Interviewer: The target is the human serine/threonine-protein phosphatase CPPED1: MSAAEAGGVFHRARGRTLAAFPAEKESEWKGPFYFILGADPQFGLIKAWSTGDCDNGGDEWEQEIRLTEQAVQAINKLNPKPKFFVLCGDLIHAMPGKPWRTEQTEDLKRVLRAVDRAIPLVLVSGNHDIGNTPTAETVEEFCRTWGDDYFSFWVGGVLFLVLNSQFYENPSKCPSLKQAQDQWLDEQLSIARQRHCQHAIVFQHIPLFLESIDEDDDYYFNLSKSTRKKLADKFIHAGVKVVFSGHYHRNAGGTYQNLDMVVSSAIGCQLGRDPHGLRVVVVTAEKIVHRYYSLDELSEKGIEDDLMDLIKKK

The starting design is an 80-residue minibinder: SMKVKIEIRADSPETLEKVIEIVKEIAEILGLKVEITREGDTVRVEIEGVDPFLLRLALSIIVREARELGAKVEFRIEKE

Folding the sequences together gives this model.
Amino acid sequence: MSAAEAGGVFHRARGRTLAAFPAEKESEWKGPFYFILGADPQFGLIKAWSTGDCDNGGDEWEQEIRLTEQAVQAINKLNPKPKFFVLCGDLIHAMPGKPWRTEQTEDLKRVLRAVDRAIPLVLVSGNHDIGNTPTAETVEEFCRTWGDDYFSFWVGGVLFLVLNSQFYENPSKCPSLKQAQDQWLDEQLSIARQRHCQHAIVFQHIPLFLESIDEDDDYYFNLSKSTRKKLADKFIHAGVKVVFSGHYHRNAGGTYQNLDMVVSSAIGCQLGRDPHGLRVVVVTAEKIVHRYYSLDELSEKGIEDDLMDLIKKK
Amino acid sequence: SMKVKIEIRADSPETLEKVIEIVKEIAEILGLKVEITREGDTVRVEIEGVDPFLLRLALSIIVREARELGAKVEFRIEKE
């Protein structure tokens, strides 16, 4: 029984770690390497958005299936292979308790099974996956379906942290779960400082900010000013260089001190003018370089030569 | 229920008309009650609904789209 069959294709995170990348094999710098980031396949949203029923709609997601299949095929063609494929939340559209959630989930699992088994999946929880106001029950459902909602792993001397950012948006029905993540996060950030890891990178669904740490609260697409400043300061102190997010369905971002906030646009429904796409993220000893590609560009032309040169550099 | 009041000002009549279209579209998509009035260079919007997350989503989109078009935007959130 392969790891994909035993825990599904997803290499489910358990025990706050990811077995695809055992820490004892990944603690030393072994770059350059790259990974692929996608966000918001959100099976159901295109139909729900077009019919004006975003809370209950989305009884059809064939277009999101086709787009996500295109993404998987583009990733499978890449040579050398990416180290992993991360989906940065809103895996499906239907929130806990809403119609079609089971069907959307099973179809996404089927599509993701086509990812090359040499490319581990990293799954990040979004507000649609775990609810706008998560509870112990909705968190447990996510964890049964996809694996841990927060965890860490190492790749080539780089520490990756996956956070459940909904705890920072609305922990009112699960304050002890938020507290557990806070304690765990402080421990991970301490490890990042003590080990002098090559880089530390965060994945979370909700961006800290869209353009500037000092921007106004927008009450949906960013975290509150007090929350994002506290998190950003913790990340900076620990040497985190970049946070990757989705949620906005538009490319966005900015820099606060040494920390980059990178918001990546959607595989699925777009709320702006970006093409459906994926982000190529290249990790070298010195820096993290990333670029957003349309699905068509990546499928037809692959990764551009300047990024490929970085990936192949010794 | 909750109510959001938004004031949007722009020098360009074309900008205000685009903002009004955005407000109507988002309110319709999210199933929210909206009232729009225009006085000169100012558009006033009142949006009402029982789901605070849908109201926040509407507010976020409207404010950012209006500001991207160059409008000045102020808002407040009221509970009733």
């Amino acid at each position: 029984m392969s790891a994909a069959e035993a825990g599904g294709v997803f290499h489910r995170a358990r025990g706050r770690t990811l077995a695809a990348f055992p820490a004892e094999k990944e603690s030393e710098w072994k770059g350059p390497f790259y990974f692929i980031l996608g966000a918001d396949p959100q099976f159901g949203l295109i139909k729900a958005w077009s019919t004006g029923d975003c809370d209950n709609g989305g009884d059809e997601w064939e277009q999101e299936i086709r787009l996500t299949e295109q993404a998987v095929q583009a990733i499978n063609k890449l040579n050398p292979k990416p180290k992993f494929f991360v989906l940065c939340g809103d895996l499906i559209h239907a929130m806990p308790g809403k119609p079609w959630r089971t069907e959307q989930t099973e179809d996404l699992k089927r599509v993701l099974r086509a990812v090359d088994r040499a490319i581990p999946l990293v799954l990040v929880s979004g507000n649609h996956d775990i609810g706008n106001t998560p509870t112990a029950e909705t968190v447990e459902e996510f964890c049964r379906t996809w694996g841990d909602d927060y965890f860490s792993f190492w790749v080539g001397g780089v520490l990756f942290l996956v956070l459940n950012s909904q705890f920072y948006e609305n922990p009112s029905k699960c304050p002890s779960l938020k507290q557990a993540q806070d304690q765990w996060l402080d421990e991970q950030l301490s490890i990042a400082r003590q080990r002098h890891c090559q880089h530390a990178i965060v994945f979370q669904h909700i961006p800290l900010f869209l353009e500037s740490i000092d921007e106004d609260d927008d009450y949906y697409f960013n975290l509150s000013k007090s929350t994002r400043k506290k998190l950003a300061d913790k990340f900076i102190h620990a040497g985190v260089k970049v946070v990757f997010s989705g949620h906005y369905h538009r490319n966005a971002g900015g820099t606060y001190q040494n920390l980059d906030m990178v918001v990546s646009s959607a595989i699925g429904c777009q709320l702006g003018r970006d093409p459906h796409g994926l982000r190529v993220v290249v990790v070298t000893a010195e820096k993290i370089v990333h670029r957003y590609y349309s699905l068509d560009e990546l499928s037809e032309k692959g990764i551009e030569d300047d990024l490929m040169d970085l990936i192949k550099k010794k | 229920s909750m109510k959001v009041k938004i004031e949007i000002r722009a020098d360009s009549p074309e900008t205000l008309e685009k903002v009004i279209e955005i407000v109507k579209e988002i309110a319709e998509i999210l199933g929210l009650k909206v009232e729009i009035t225009r006085e000169g260079d100012t558009v006033r919007v009142e949006i009402e609904g029982v789901d605070p997350f849908l109201l926040r989503l509407a507010l976020s989109i409207i404010v950012r789209e209006a500001r991207e078009l160059g409008a000045k935007v102020e808002f407040r959130i009221e509970k009733e």

What is the site like?

Designer: The target offers Trp49 on a helix, and Tyr219, Tyr220, Phe221, Tyr248 and Leu271 on loops. Its charged residues include Glu211, Glu215, Asp216, Asp218, Arg250 and Arg273. All structures and outcomes here are computed, with nothing measured in a lab.

Interviewer: Say what the binder mutations Arg64→Gly/Glu65→Asp do to the interaction.

Designer: Nothing notable; predicted binding stays just as poor. They remove one side chain and shorten another in helix 2. Neither this variant nor the start is placed reliably on the target, so there are no contacts to compare. The start is kept.

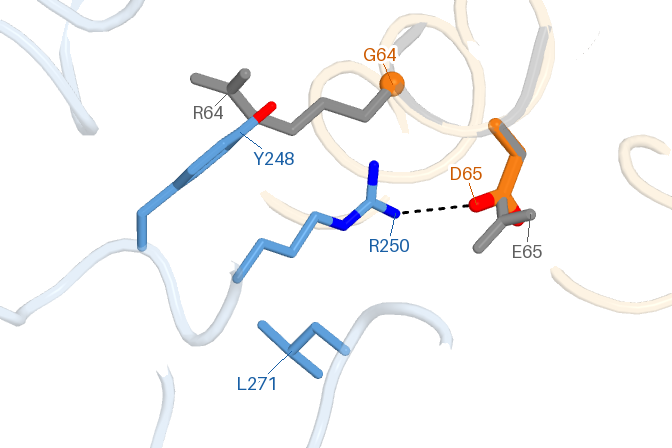
Arg64→Gly/Glu65→Asp near target Tyr248, Arg250 and Leu271, with the old binder laid onto the new pose, old side chains gray, new ones orange and target residues blue. Each close-up shows one of several predicted models, with close polar atoms joined by dashes; the description keeps to bonds found in a majority of the models.

Interviewer: Is it true that Phe53→Glu/Ile61→Leu would leave binding unaffected?

Designer: Yes, predicted binding is essentially unaffected. Helix 2 trades an aromatic ring for an acid and reshapes a hydrophobic side chain, but still finds no convincing position. The start remains the best design so far.

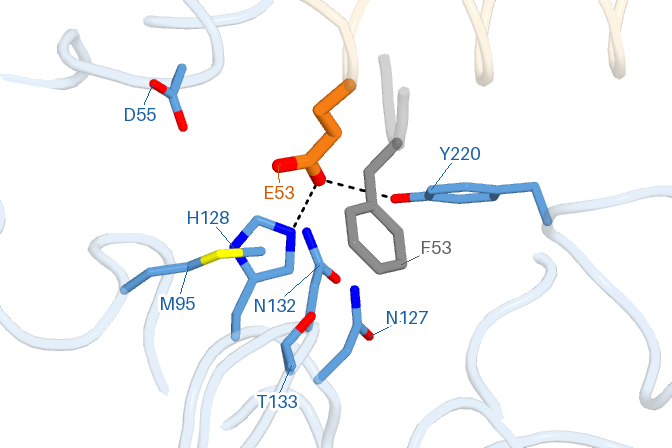
Phe53→Glu with target residues including His128, Asn132 and Tyr220.

Interviewer: True or false: Val50→Arg/Ile61→Leu would boost affinity.

Designer: True, predicted affinity rises greatly, and both mutations are carried forward. The binder now has a defined pose, with its Leu61 against target Trp49 and Phe221, while its loop residue Arg50 makes no lasting contact. Leucine plausibly suits those aromatic rings, but it brings no gain alongside Glu53 in the previous variant, so the credit belongs to the pair.

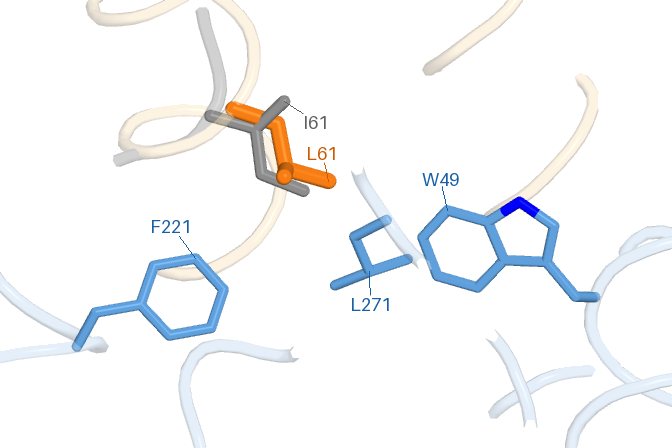
Ile61→Leu with target Trp49, Phe221 and Leu271.

Interviewer: After Glu28→Tyr/Glu65→Trp, does binding go down?

Designer: Yes, predicted binding falls sharply, and the variant is dropped. Beforehand, binder Glu28 in helix 1 only grazes target Gly52, while binder Glu65 forms a salt bridge with target Arg250. Afterward, no reliable pose remains. Losing that bridge to a bulky ring is a likely cause, though Tyr28 may contribute.

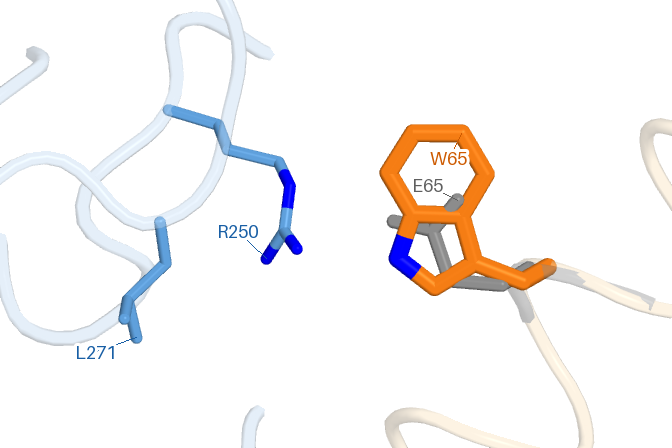
Glu65→Trp with target Arg250 and Leu271.

Interviewer: Is Gly31→Gln/Glu68→Trp an upgrade over the best design so far?

Designer: No, it's a large predicted downgrade, and neither is kept. The binder's loop residue Gly31 only brushes target Gly52, and its Glu68 in helix 2 has no steady partner, yet the variant loses its defined placement. Those contacts don't explain it; perhaps the loop needs glycine's backbone freedom.

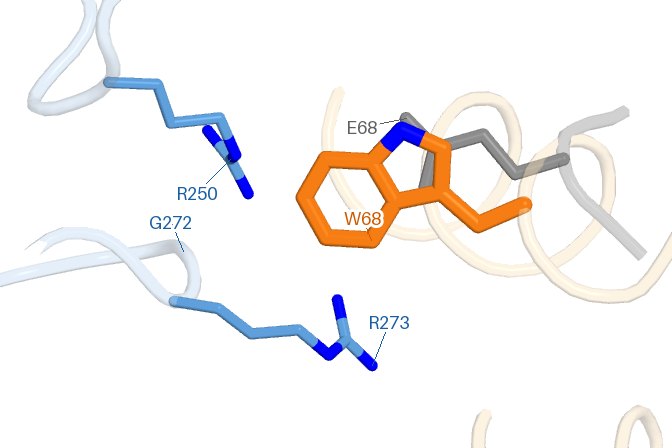
Glu68→Trp with target Arg250, Gly272 and Arg273.

Interviewer: What does Phe53→Glu/Leu57→Met do to the interaction?

Designer: It tightens the modelled interaction greatly, giving a new best design so far. Binder Phe53 rests on target Asn132, whereas Glu53 hydrogen-bonds to target His128 and Tyr220. Binder Leu57 touches target Tyr220 and Phe221, and Met57 reaches Trp49 and Leu271 as well. An acid may suit that polar spot, and flexible methionine the hydrophobic patch, but their shares can't be separated.

The pose also shifts. Binder Glu25 pairs with target Arg273, binder Gly31 makes a backbone-to-backbone hydrogen bond with target Trp49, and binder Leu30 moves from target Cys54 to Leu271. Binder Arg56 gives up its bonds to target Glu169 and Tyr219.

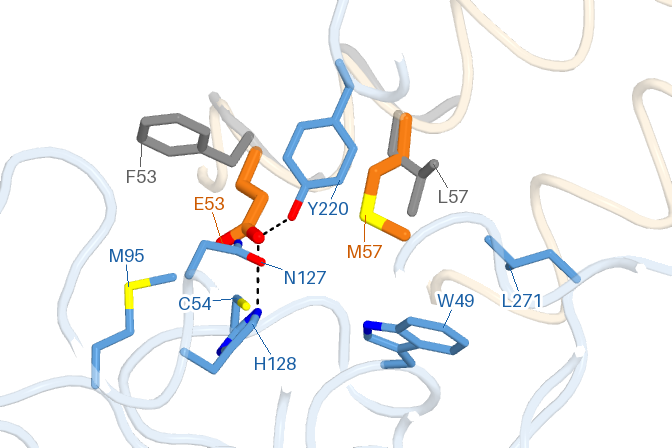
Phe53→Glu/Leu57→Met, with the old binder laid onto the new pose, near target Trp49, His128, Tyr220 and Leu271.

Interviewer: Would Ile22→Tyr/Leu59→Phe/Glu68→Arg leave binding unaffected?

Designer: Yes, predicted binding is about the same, so none is adopted. In helix 1, Tyr22 adds a hydrogen bond to target Arg250 where isoleucine has no steady contact. Binder Phe59 lies against target Tyr219 as leucine does, and Arg68 removes a like-charge pairing with target Glu211 but hardly reaches it. Losses elsewhere, including the salt bridge to target Arg273, may offset these gains.

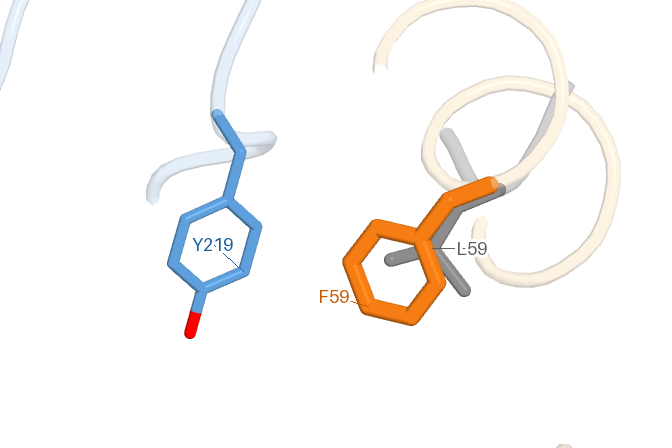
Leu59→Phe with target Tyr219.

Interviewer: True or false: Lys18→Glu/Glu68→Arg would raise affinity.

Designer: False; computed affinity stays level, and the variant is set aside. Binder position 18, in helix 1, has no steady contact either way. Arg68 turns the like-charge pairing with target Glu211 into a salt bridge, which looks favorable but yields no net gain in this combination.

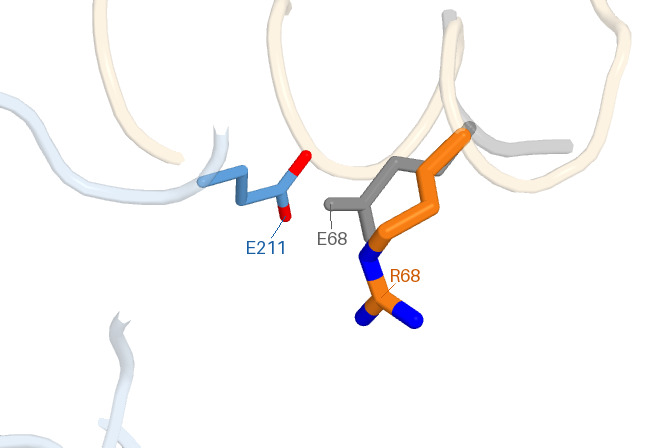
Glu68→Arg with target Glu211.

Interviewer: Does binding fall after Ile26→Leu/Arg50→Val/Met57→Leu?

Designer: Yes, predicted binding drops steeply, and none is kept. The pose becomes uncertain. Binder Ile26, in helix 1, and Arg50 have no regular partners to lose, while Met57 spans target Trp49, Tyr220, Phe221 and Leu271. Shorter, branched leucine may fit there poorly, although the mutation isn't isolated.

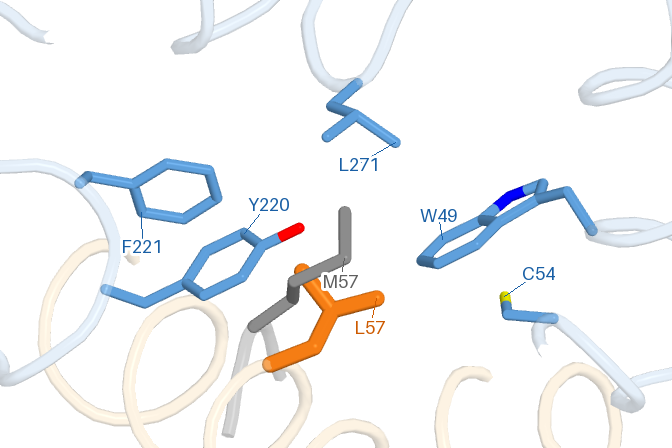
Met57→Leu with target Trp49, Cys54, Tyr220, Phe221 and Leu271.

Interviewer: Is Arg50→Val/Val63→Ile/Glu68→Arg an upgrade?

Designer: No, it's a predicted sideways move, so the best design so far stands. Binder positions 50 and 63 start without steady contacts; Val50 now skims target Gly52, and Ile63 in helix 2 meets target Tyr219. Binder Arg68 bridges to target Glu211 but sits near the positive Arg250. That repulsion, with lost bonds to target Arg273, Tyr220 and Asp218, may cancel the benefit.

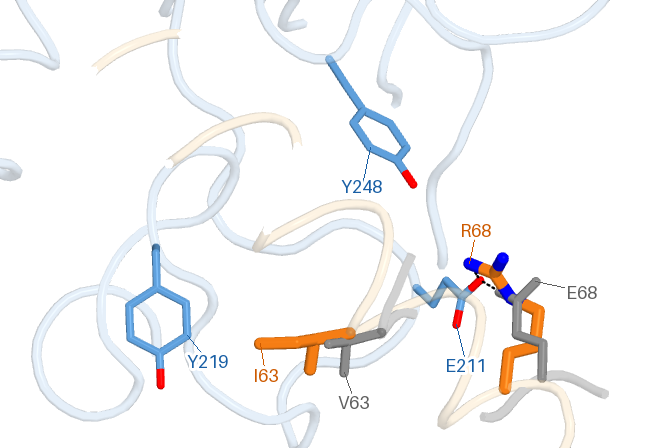
Val63→Ile/Glu68→Arg with target Glu211, Tyr219 and Tyr248.

Interviewer: Say what Arg50→Val/Ile77→Tyr/Lys79→Glu does to the interaction.

Designer: Nothing notable; the modelled interaction holds, and nothing is carried forward. Binder positions 77 and 79, on strand 4, engage the target neither before nor after, and Val50 again just grazes target Gly52. Valine's presence in both level variants suggests Arg50 is dispensable in this pose, and points toward Leu57 or Leu26 as the cause of the earlier collapse.

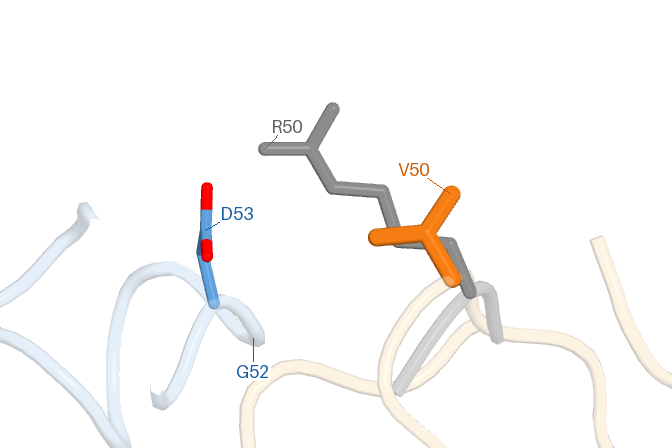
Arg50→Val with target Gly52 and Asp53.

Interviewer: Is it true that Ser60→Ala/Glu68→Arg would leave binding unchanged?

Designer: No, predicted binding rises slightly, making this the best design so far. In helix 2, Ala60 gives up serine's hydrogen bond to target Asp218 but still nestles against Asp218 and Phe221. Binder Arg68 again replaces repulsion from target Glu211 with a salt bridge, while lying near Arg250. Since earlier Arg68 variants stay level, alanine may help, perhaps by favoring the helix, but neither mutation appears alone.

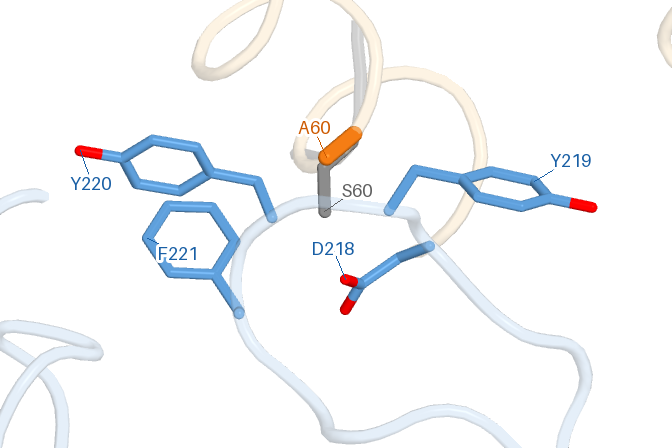
Ser60→Ala with target Asp218, Tyr219, Tyr220 and Phe221.

Interviewer: True or false: Gly31→Tyr would boost affinity.

Designer: False; predicted affinity goes down, and glycine stays. The tyrosine leans on target Trp49 and Ser50, but the backbone hydrogen bond to Trp49 disappears, as does binder Ile29's contact with that residue. Glycine probably permits a loop shape that larger residues disturb, which would also fit the Gln31 variant.

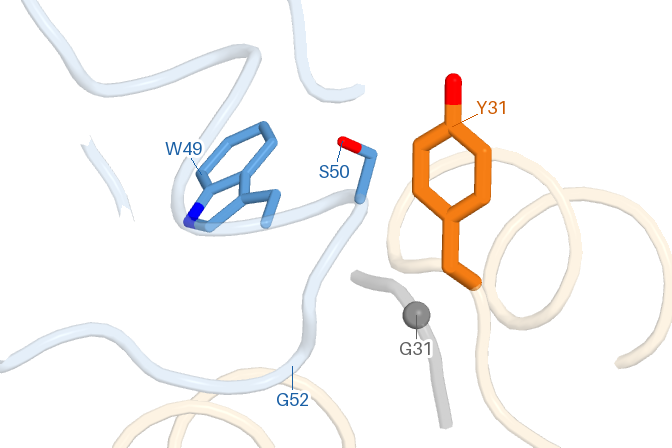
Gly31→Tyr with target Trp49, Ser50 and Gly52.

Interviewer: After Arg64→Tyr, does binding go down?

Designer: Yes, predicted binding goes down, so arginine is retained. Binder Arg64 lies against target Leu210 and forms salt bridges with Glu215 and Asp218. Tyrosine keeps the Leu210 contact, touches target Tyr248 and hydrogen-bonds to Glu211, but loses the bridges. This acidic loop apparently prefers a positive charge. The earlier Gly64 variant has no defined pose to lose, so it doesn't contradict that.

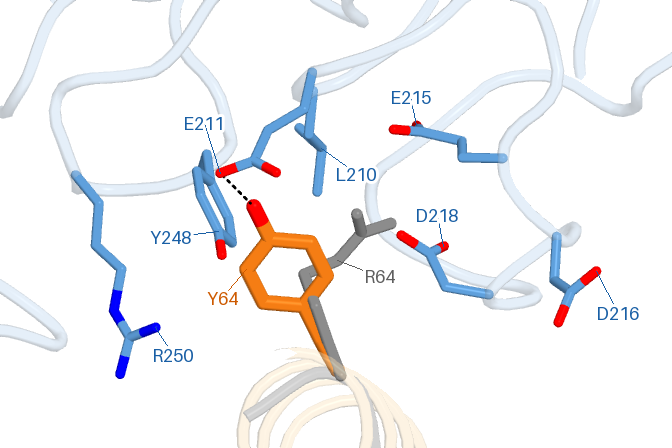
Arg64→Tyr with target residues including Leu210, Glu211, Glu215, Asp218 and Tyr248.

Interviewer: Which design is best overall?

Designer: The one carrying Val50→Arg/Phe53→Glu/Leu57→Met/Ser60→Ala/Ile61→Leu/Glu68→Arg. It has a confidently modelled interface and is predicted to bind far better than the start.

Its sequence is: SMKVKIEIRADSPETLEKVIEIVKEIAEILGLKVEITREGDTVRVEIEGRDPELLRMALALIVREARRLGAKVEFRIEKE

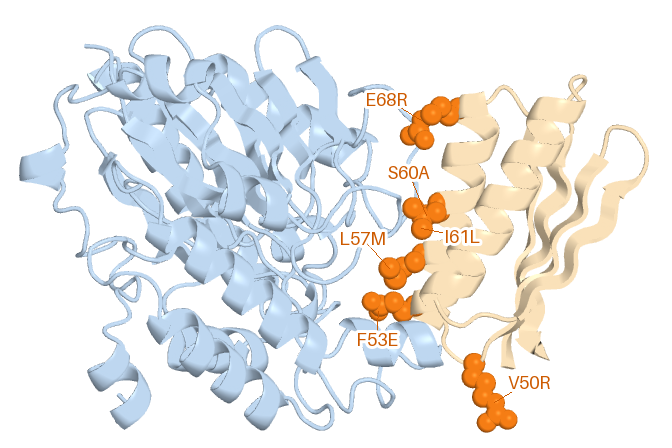
The whole final complex, with the target pale blue, the binder pale orange and side chains that differ from the start as orange spheres.

Interviewer: What does this target want from a binder?

Designer: The predictions favor a helix with a hydrophobic center: flexible Met57, small Ala60 and aliphatic Leu61, together covering target Trp49, Tyr220, Phe221, Tyr248 and Leu271. Beside it, binder Ile29 and Leu30 cover target Trp49 and Leu271, and binder Gly31 supplies a backbone hydrogen bond.

Around that center, they favor matched polar partners. Binder Glu53 hydrogen-bonds to target Asn132 and Tyr220. Binder Arg64, Arg67 and Arg68 face the target's acidic loop, while binder Glu25 and Glu65 pair with target Arg273 and Arg250, respectively.

They disfavor bulk at binder position 31 and tyrosine in place of Arg64. Tryptophan at 65 or 68 and a return to Leu57 are also suspect, though seen only alongside other mutations. Extra contacts alone don't ensure better predicted binding, especially when they cost a backbone hydrogen bond or a salt bridge.